# A nanobody against the mRNA interferase RelE

A tyrosine on a β-strand of bacterial RelE lay at the center of this site, offering its backbone for hydrogen bonds and its ring for packing. Beside it were helices bearing leucines and basic residues.

RelE target: MSWDVKYLPEALEDLRKQDGSQKILIRKAIQKVCKNPLPENEGGYGKLLGNKNSTNLSGFLKIKLRGAGLRIVYQLIRHNDNMLIVVIGAREDDEVYEAAQKRITKHDL

Starting nanobody (VHH): QVQLVESGGGLVQAGGSLRLSCAASGSISSDYTMGWYRQAPGKQRELVATIELDIFFNYADSVKGRFTISRDNAKNTVYLQMNSLKPEDTAVYYCRHRGILIFSRPQYWGQGTQVTVSS

All structures and effects were computed, not measured, with each outcome resting on a prediction model's score for the interface. Numbering is sequential along each chain and follows no antibody scheme.

At the start, nanobody CDR3 residues I100 and I102 paired with the backbone of that tyrosine, RelE Y7, while CDR1 and CDR2 met the helices. Each design added substitutions to the incumbent, the best nanobody so far.

## The strand and its flanks

Design 1 combined F57Q and R98Y. F57 had grazed RelE Q31, while R98 had formed a salt bridge with RelE D4 and a hydrogen bond to the V5 backbone, close to the like-charged K6. The rank was essentially unchanged, and the incumbent stayed. Y98 packed against RelE D4 and K6, and Q57 made a backbone hydrogen bond with Q31, perhaps offsetting the lost charge pair.

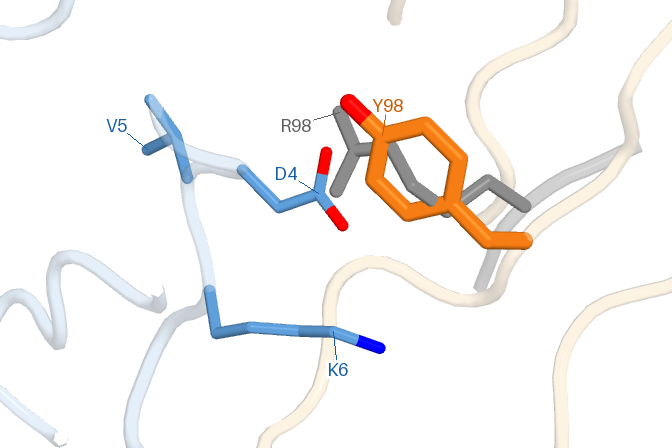
R98Y near RelE D4, V5 and K6, with the old side chain gray, the new one orange and target residues blue. Throughout, dashed lines are the polar contacts of just the one model drawn; the description keeps to bonds found in a majority of the models.

Design 2 carried S30F, F56Y and S104A. F56 had rested on RelE L15 and R27, and the serines had only brushed R16 and K6. It ranked lower. No reliable pose emerged, so contacts could not explain the loss.

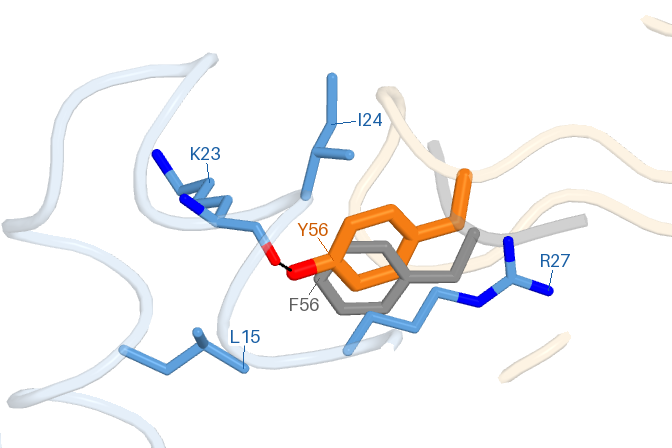
F56Y beside RelE L15, K23, I24 and R27.

Design 3 introduced S30D, at the fringe of RelE R16, with I100V and I102V. I100 had packed against RelE Y7 and L12, and I102 against K6, L8 and L84. This was a better predicted binder and became the incumbent. Both valines kept their backbone pairing, D30 still only brushed R16, and nanobody E52 and S104 gained hydrogen bonds to RelE Y7 and K6. Smaller β-branched residues, well suited to strands, may have let the loop settle better, though no substitution was isolated.

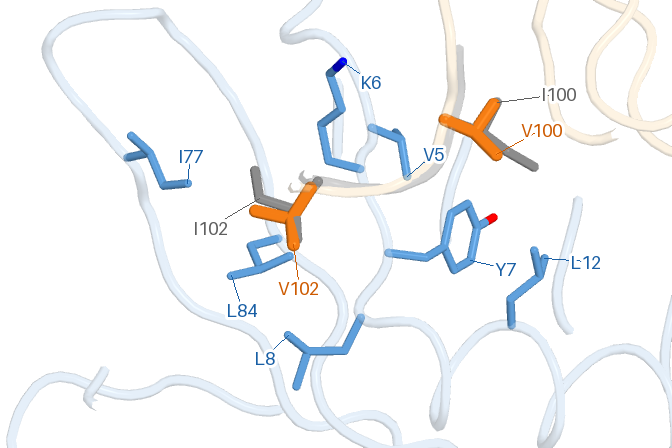
I102V and I100V against RelE Y7, L8, L12 and L84.

Design 4 paired M34P with F57T. M34 had made no lasting contact, and F57 now had a backbone hydrogen bond with RelE Q31. The calculation favored the pair, and both were carried forward. Neither new residue held a target contact, but nanobody D30 and E52 formed salt bridges with RelE R16 and R27, and F56 reached I24, while some other CDR2 contacts lapsed. The benefit was probably indirect, through repositioned loops.

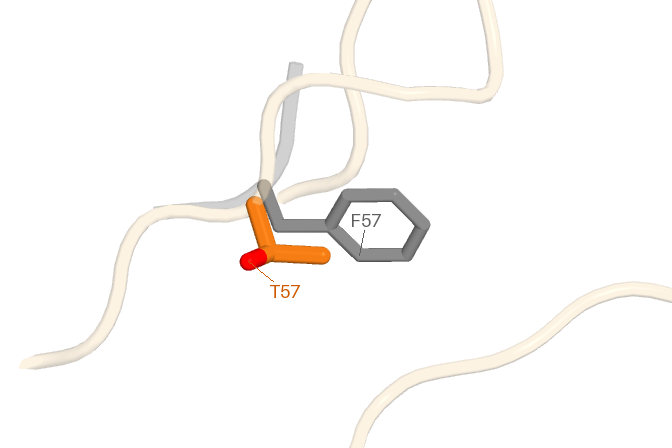
F57T, with the old binder laid onto the new pose and no target residue near enough to draw.

## The CDR3 valines and the helical arginines

Design 5 made D31E, E52L and V102P. D31 had touched RelE L12, E52 had bridged to R27, and V102 had paired with Y7 while covering K6, L8 and L84. A large predicted loss followed. E31 lost contact, L52 exchanged the salt bridge for packing against RelE Y7, and P102 lost the backbone bond. Proline has no amide hydrogen to donate, so broken strand pairing plausibly compounded the missing charge.

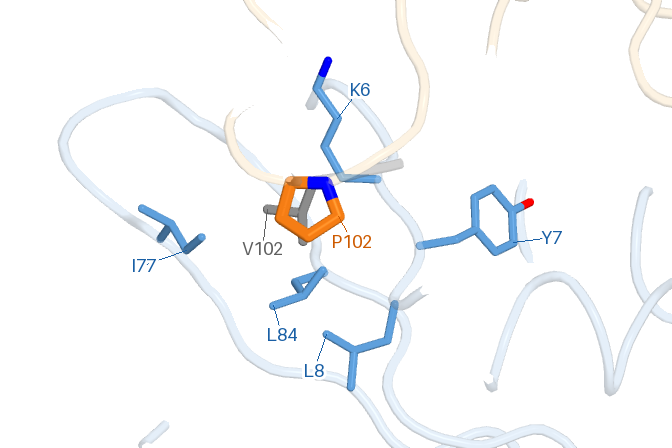
V102P beside RelE K6, Y7, L8 and L84.

In design 6, L53Y replaced a leucine lying against RelE L15, and R98L removed a positive charge near K6. It ranked about level and was not kept. Y53 merely grazed RelE L12 and L98 packed against D4. Nanobody R96 gained a salt bridge to D4 as D30 lost its own to R16, possibly an even trade.

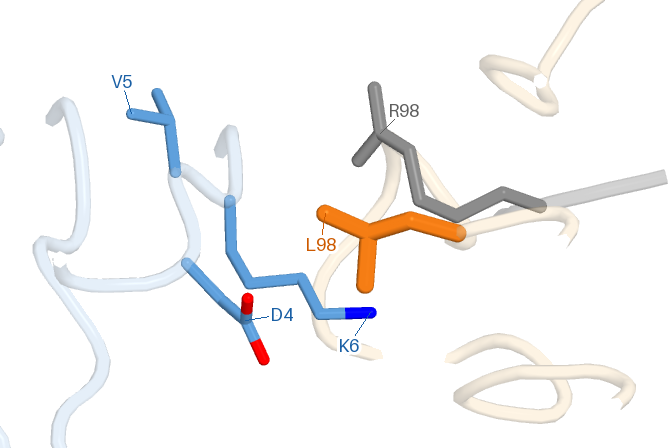
R98L near RelE D4, V5 and K6.

Design 7 joined D30Y, at the salt bridge to RelE R16, with V102A, over K6, L8 and L84. It was inferior by the score. Y30 lay against R16, and both positions kept their backbone bonds, but A102 lost the valine's packing. Alanine was probably too small for that patch, and the lost charge may also have mattered.

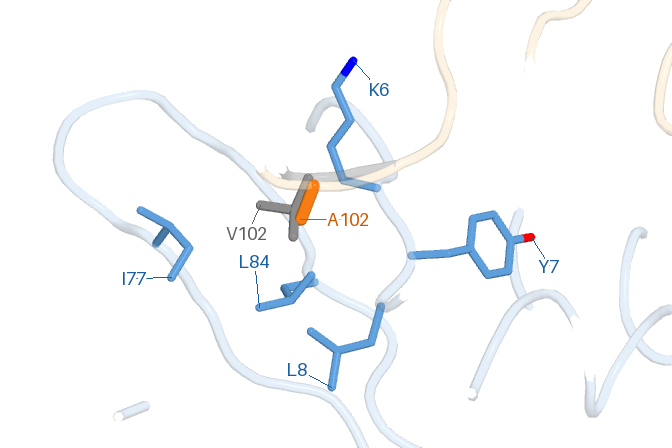
V102A facing RelE Y7, L8 and L84.

Design 8 combined E52M and V100T, where E52 had paired with RelE R27 and V100 had sat against Y7 and L12. It ranked far lower. M52 packed against Y7 with no salt bridge, while T100 kept the valine's contacts. The cost could have come from the lost charge pair, a hydroxyl in nonpolar surroundings, or both.

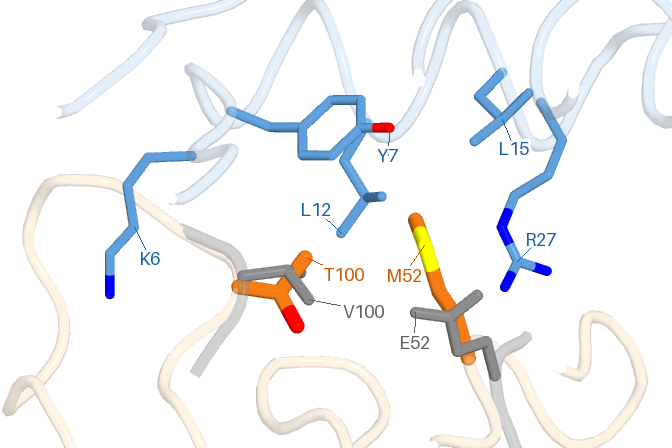
V100T and E52M among RelE Y7, L12, L15 and R27.

Design 9 carried D30T, E52L and L53Q, replacing the partners of RelE R16, R27 and L15, respectively. It was a far poorer predicted binder, with no dependable pose. Removing both acids and a hydrophobic contact may have left little to hold the helices.

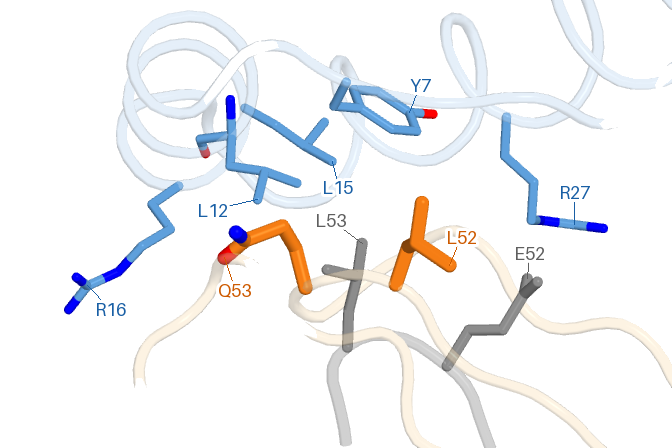
L53Q and E52L near RelE Y7, L15, R16 and R27.

Design 10 introduced D31E, G99I and V102N. D31 had touched RelE L12, G99 had made a backbone hydrogen bond with K6, and V102 had lain along the strand by L8 and L84. The calculation strongly disfavored it and left its placement uncertain. Isoleucine might have crowded the strand, and asparagine probably suited the leucines poorly.

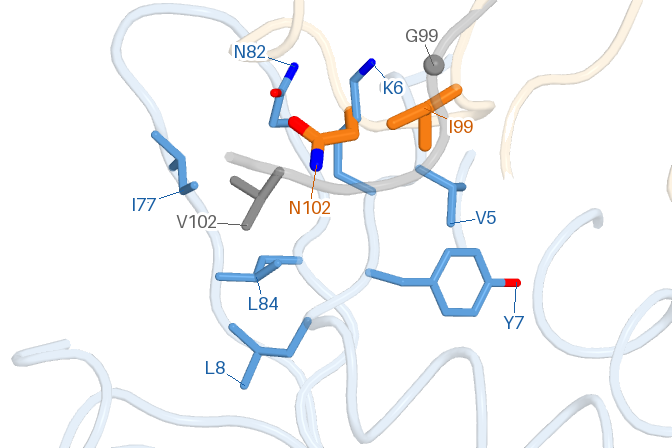
V102N and G99I, laid onto the incumbent's pose, beside RelE K6, Y7, L8 and L84.

## The helical face and the rim of CDR3

Design 11 made D30A and F56N. D30 had engaged RelE R16, and F56 had spread across K23, I24 and R27. The result was a predicted loss. A30 had no stable contact, and N56 only skimmed RelE Q31. A small amide likely could not replace a ring lying on isoleucine and the aliphatic stems of basic residues, although D30A may have shared the cost.

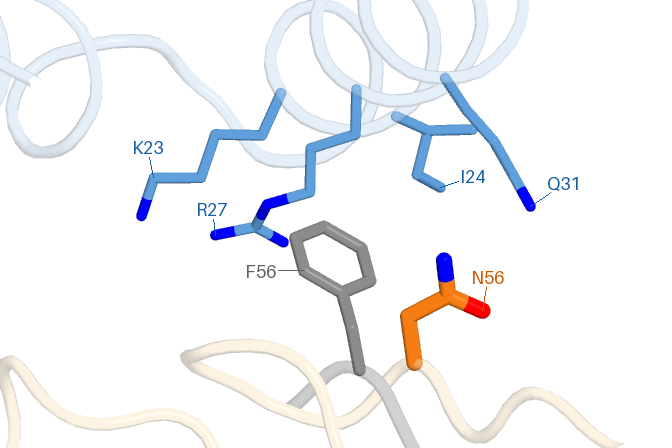
F56N beside RelE K23, I24, R27 and Q31.

Design 12 paired D30N, opposite RelE R16, with F103R, where the ring had touched L8, P9 and H107. It ranked much lower and gave no trustworthy pose. Removing an acid while adding a base may have been unfavorable near this arginine- and lysine-rich surface.

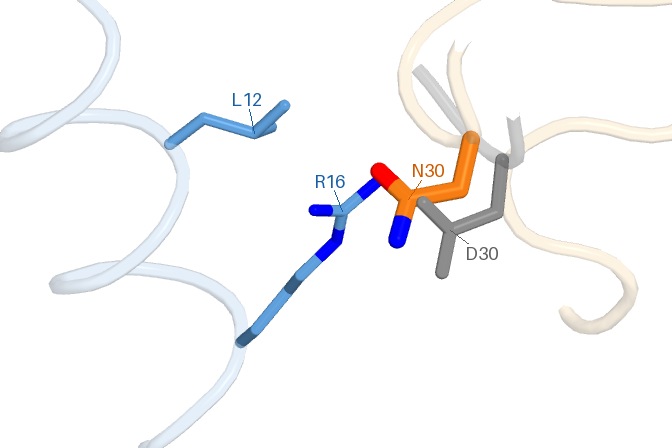
D30N, laid onto the incumbent's pose, near RelE L12 and R16.

Design 13 combined E52W and F103Q, altering the salt bridge to RelE R27 and the ring against L8, P9 and H107. It was far inferior by the score and could not be placed reliably. Every design that replaced E52 had fallen steeply, suggesting that the glutamate mattered, though it was never changed alone.

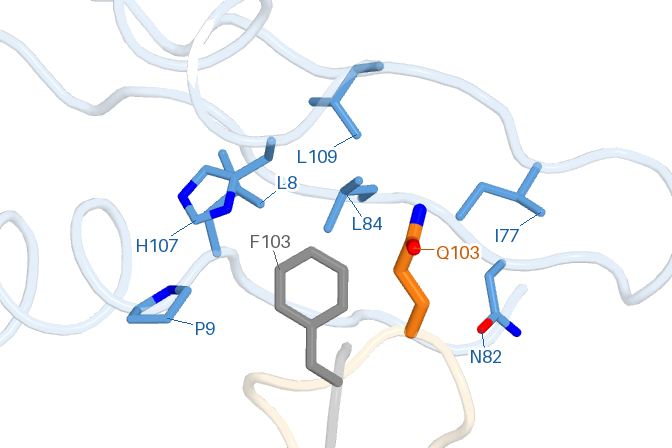
F103Q, laid onto the incumbent's pose, by RelE L8, P9 and H107.

Design 14 brought together F56Y, on RelE K23, I24 and R27, and R98L, near K6. The calculation was about indifferent, so the incumbent remained. Y56 kept the ring's contacts, L98 scarcely reached K6, and nanobody D30 lost its salt bridge. The helical patch apparently tolerated an added hydroxyl.

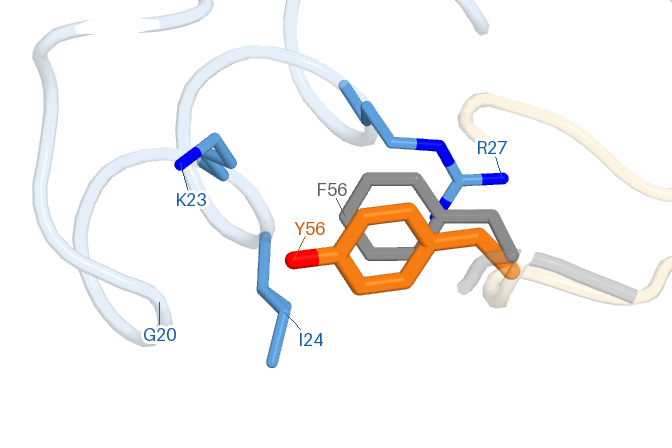
F56Y against RelE G20, K23, I24 and R27.

Design 15 carried D30L, D31N and V102A. The aspartates had met RelE R16 and L12, and the valine had covered K6, L8 and L84. It was a poorer predicted binder. N31 added a hydrogen bond to R16, but L30 and A102 kept only backbone bonds. As in design 7, the lost charge and lost packing were plausible but inseparable causes.

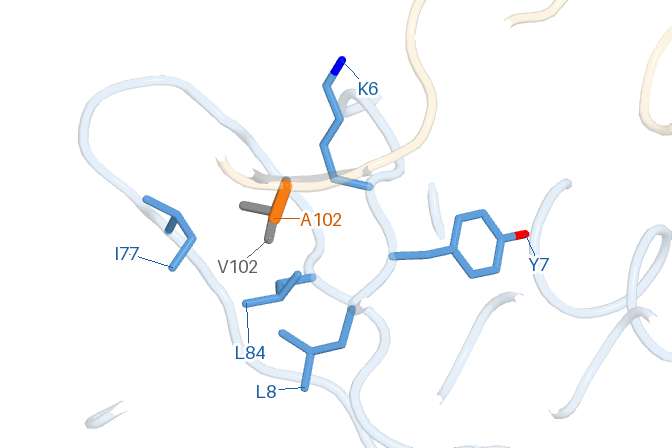
V102A alongside RelE K6, Y7, L8 and L84.

Design 16 introduced G99S and F103G. G99 had made a backbone hydrogen bond with RelE K6, and F103 had rested on L8, P9 and H107. It ranked higher and became the incumbent. S99 kept the bond, G103 made no lasting contact, and nanobody R98 regained its salt bridge with RelE D4. The contacts did not fully explain the gain; glycine may have allowed a more relaxed loop.

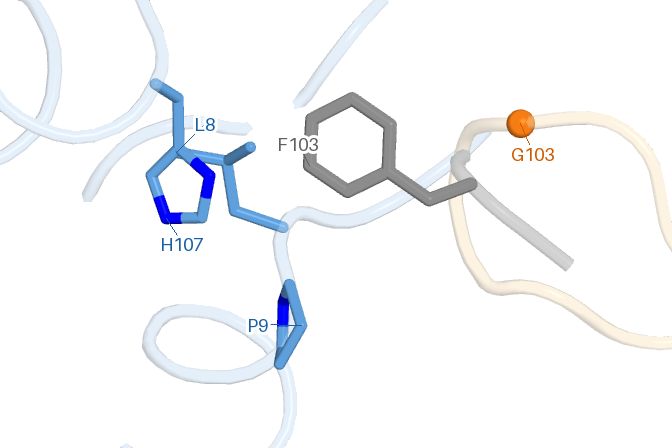
F103G near RelE L8, P9 and H107.

Design 17 made F56L, over RelE K23, I24 and R27, and R98Y, at the salt bridge to D4. There was no clear predicted change, and neither was kept. L56 covered the same patch and added a backbone hydrogen bond with R27, while Y98 lost contact. A sizable nonpolar side chain seemed sufficient at position 56.

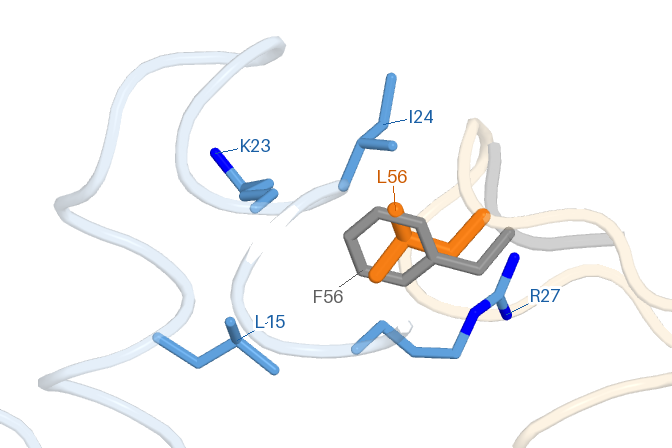
F56L beside RelE L15, K23, I24 and R27.

## The whole interface

Design 16 was best overall, carrying S30D, M34P, F57T, G99S, I100V, I102V and F103G. It ranked far higher than the start, and its interface was predicted with moderate confidence.

Final nanobody: QVQLVESGGGLVQAGGSLRLSCAASGSISDDYTPGWYRQAPGKQRELVATIELDIFTNYADSVKGRFTISRDNAKNTVYLQMNSLKPEDTAVYYCRHRSVLVGSRPQYWGQGTQVTVSS

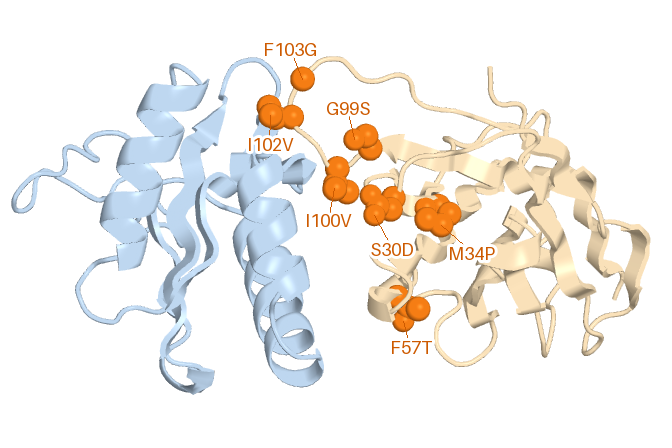
The final complex, with RelE pale blue, the nanobody pale orange and side chains that differ from the start as orange spheres.

The predictions favored a CDR3 paired with the backbone of RelE Y7, with valines at 100 and 102 and leucine at 101 covering the target's Y7, L8, P9, L12 and L84. On the helices, they favored nanobody E52 opposite RelE R27 and a large hydrophobic or aromatic residue at 56. Aspartate at 30, facing RelE R16, was also preferred, although its salt bridge sometimes lapsed without penalty. Nanobody position 98 tolerated leucine or tyrosine, and 103 needed no ring, at least alongside S99.

Because substitutions always came in groups, these preferences remained inferences. The predictions argued against removing the acids at 30 and 52, placing polar residues at 100 or 102, putting proline or alanine at 102, and reducing 56 to a small polar side chain.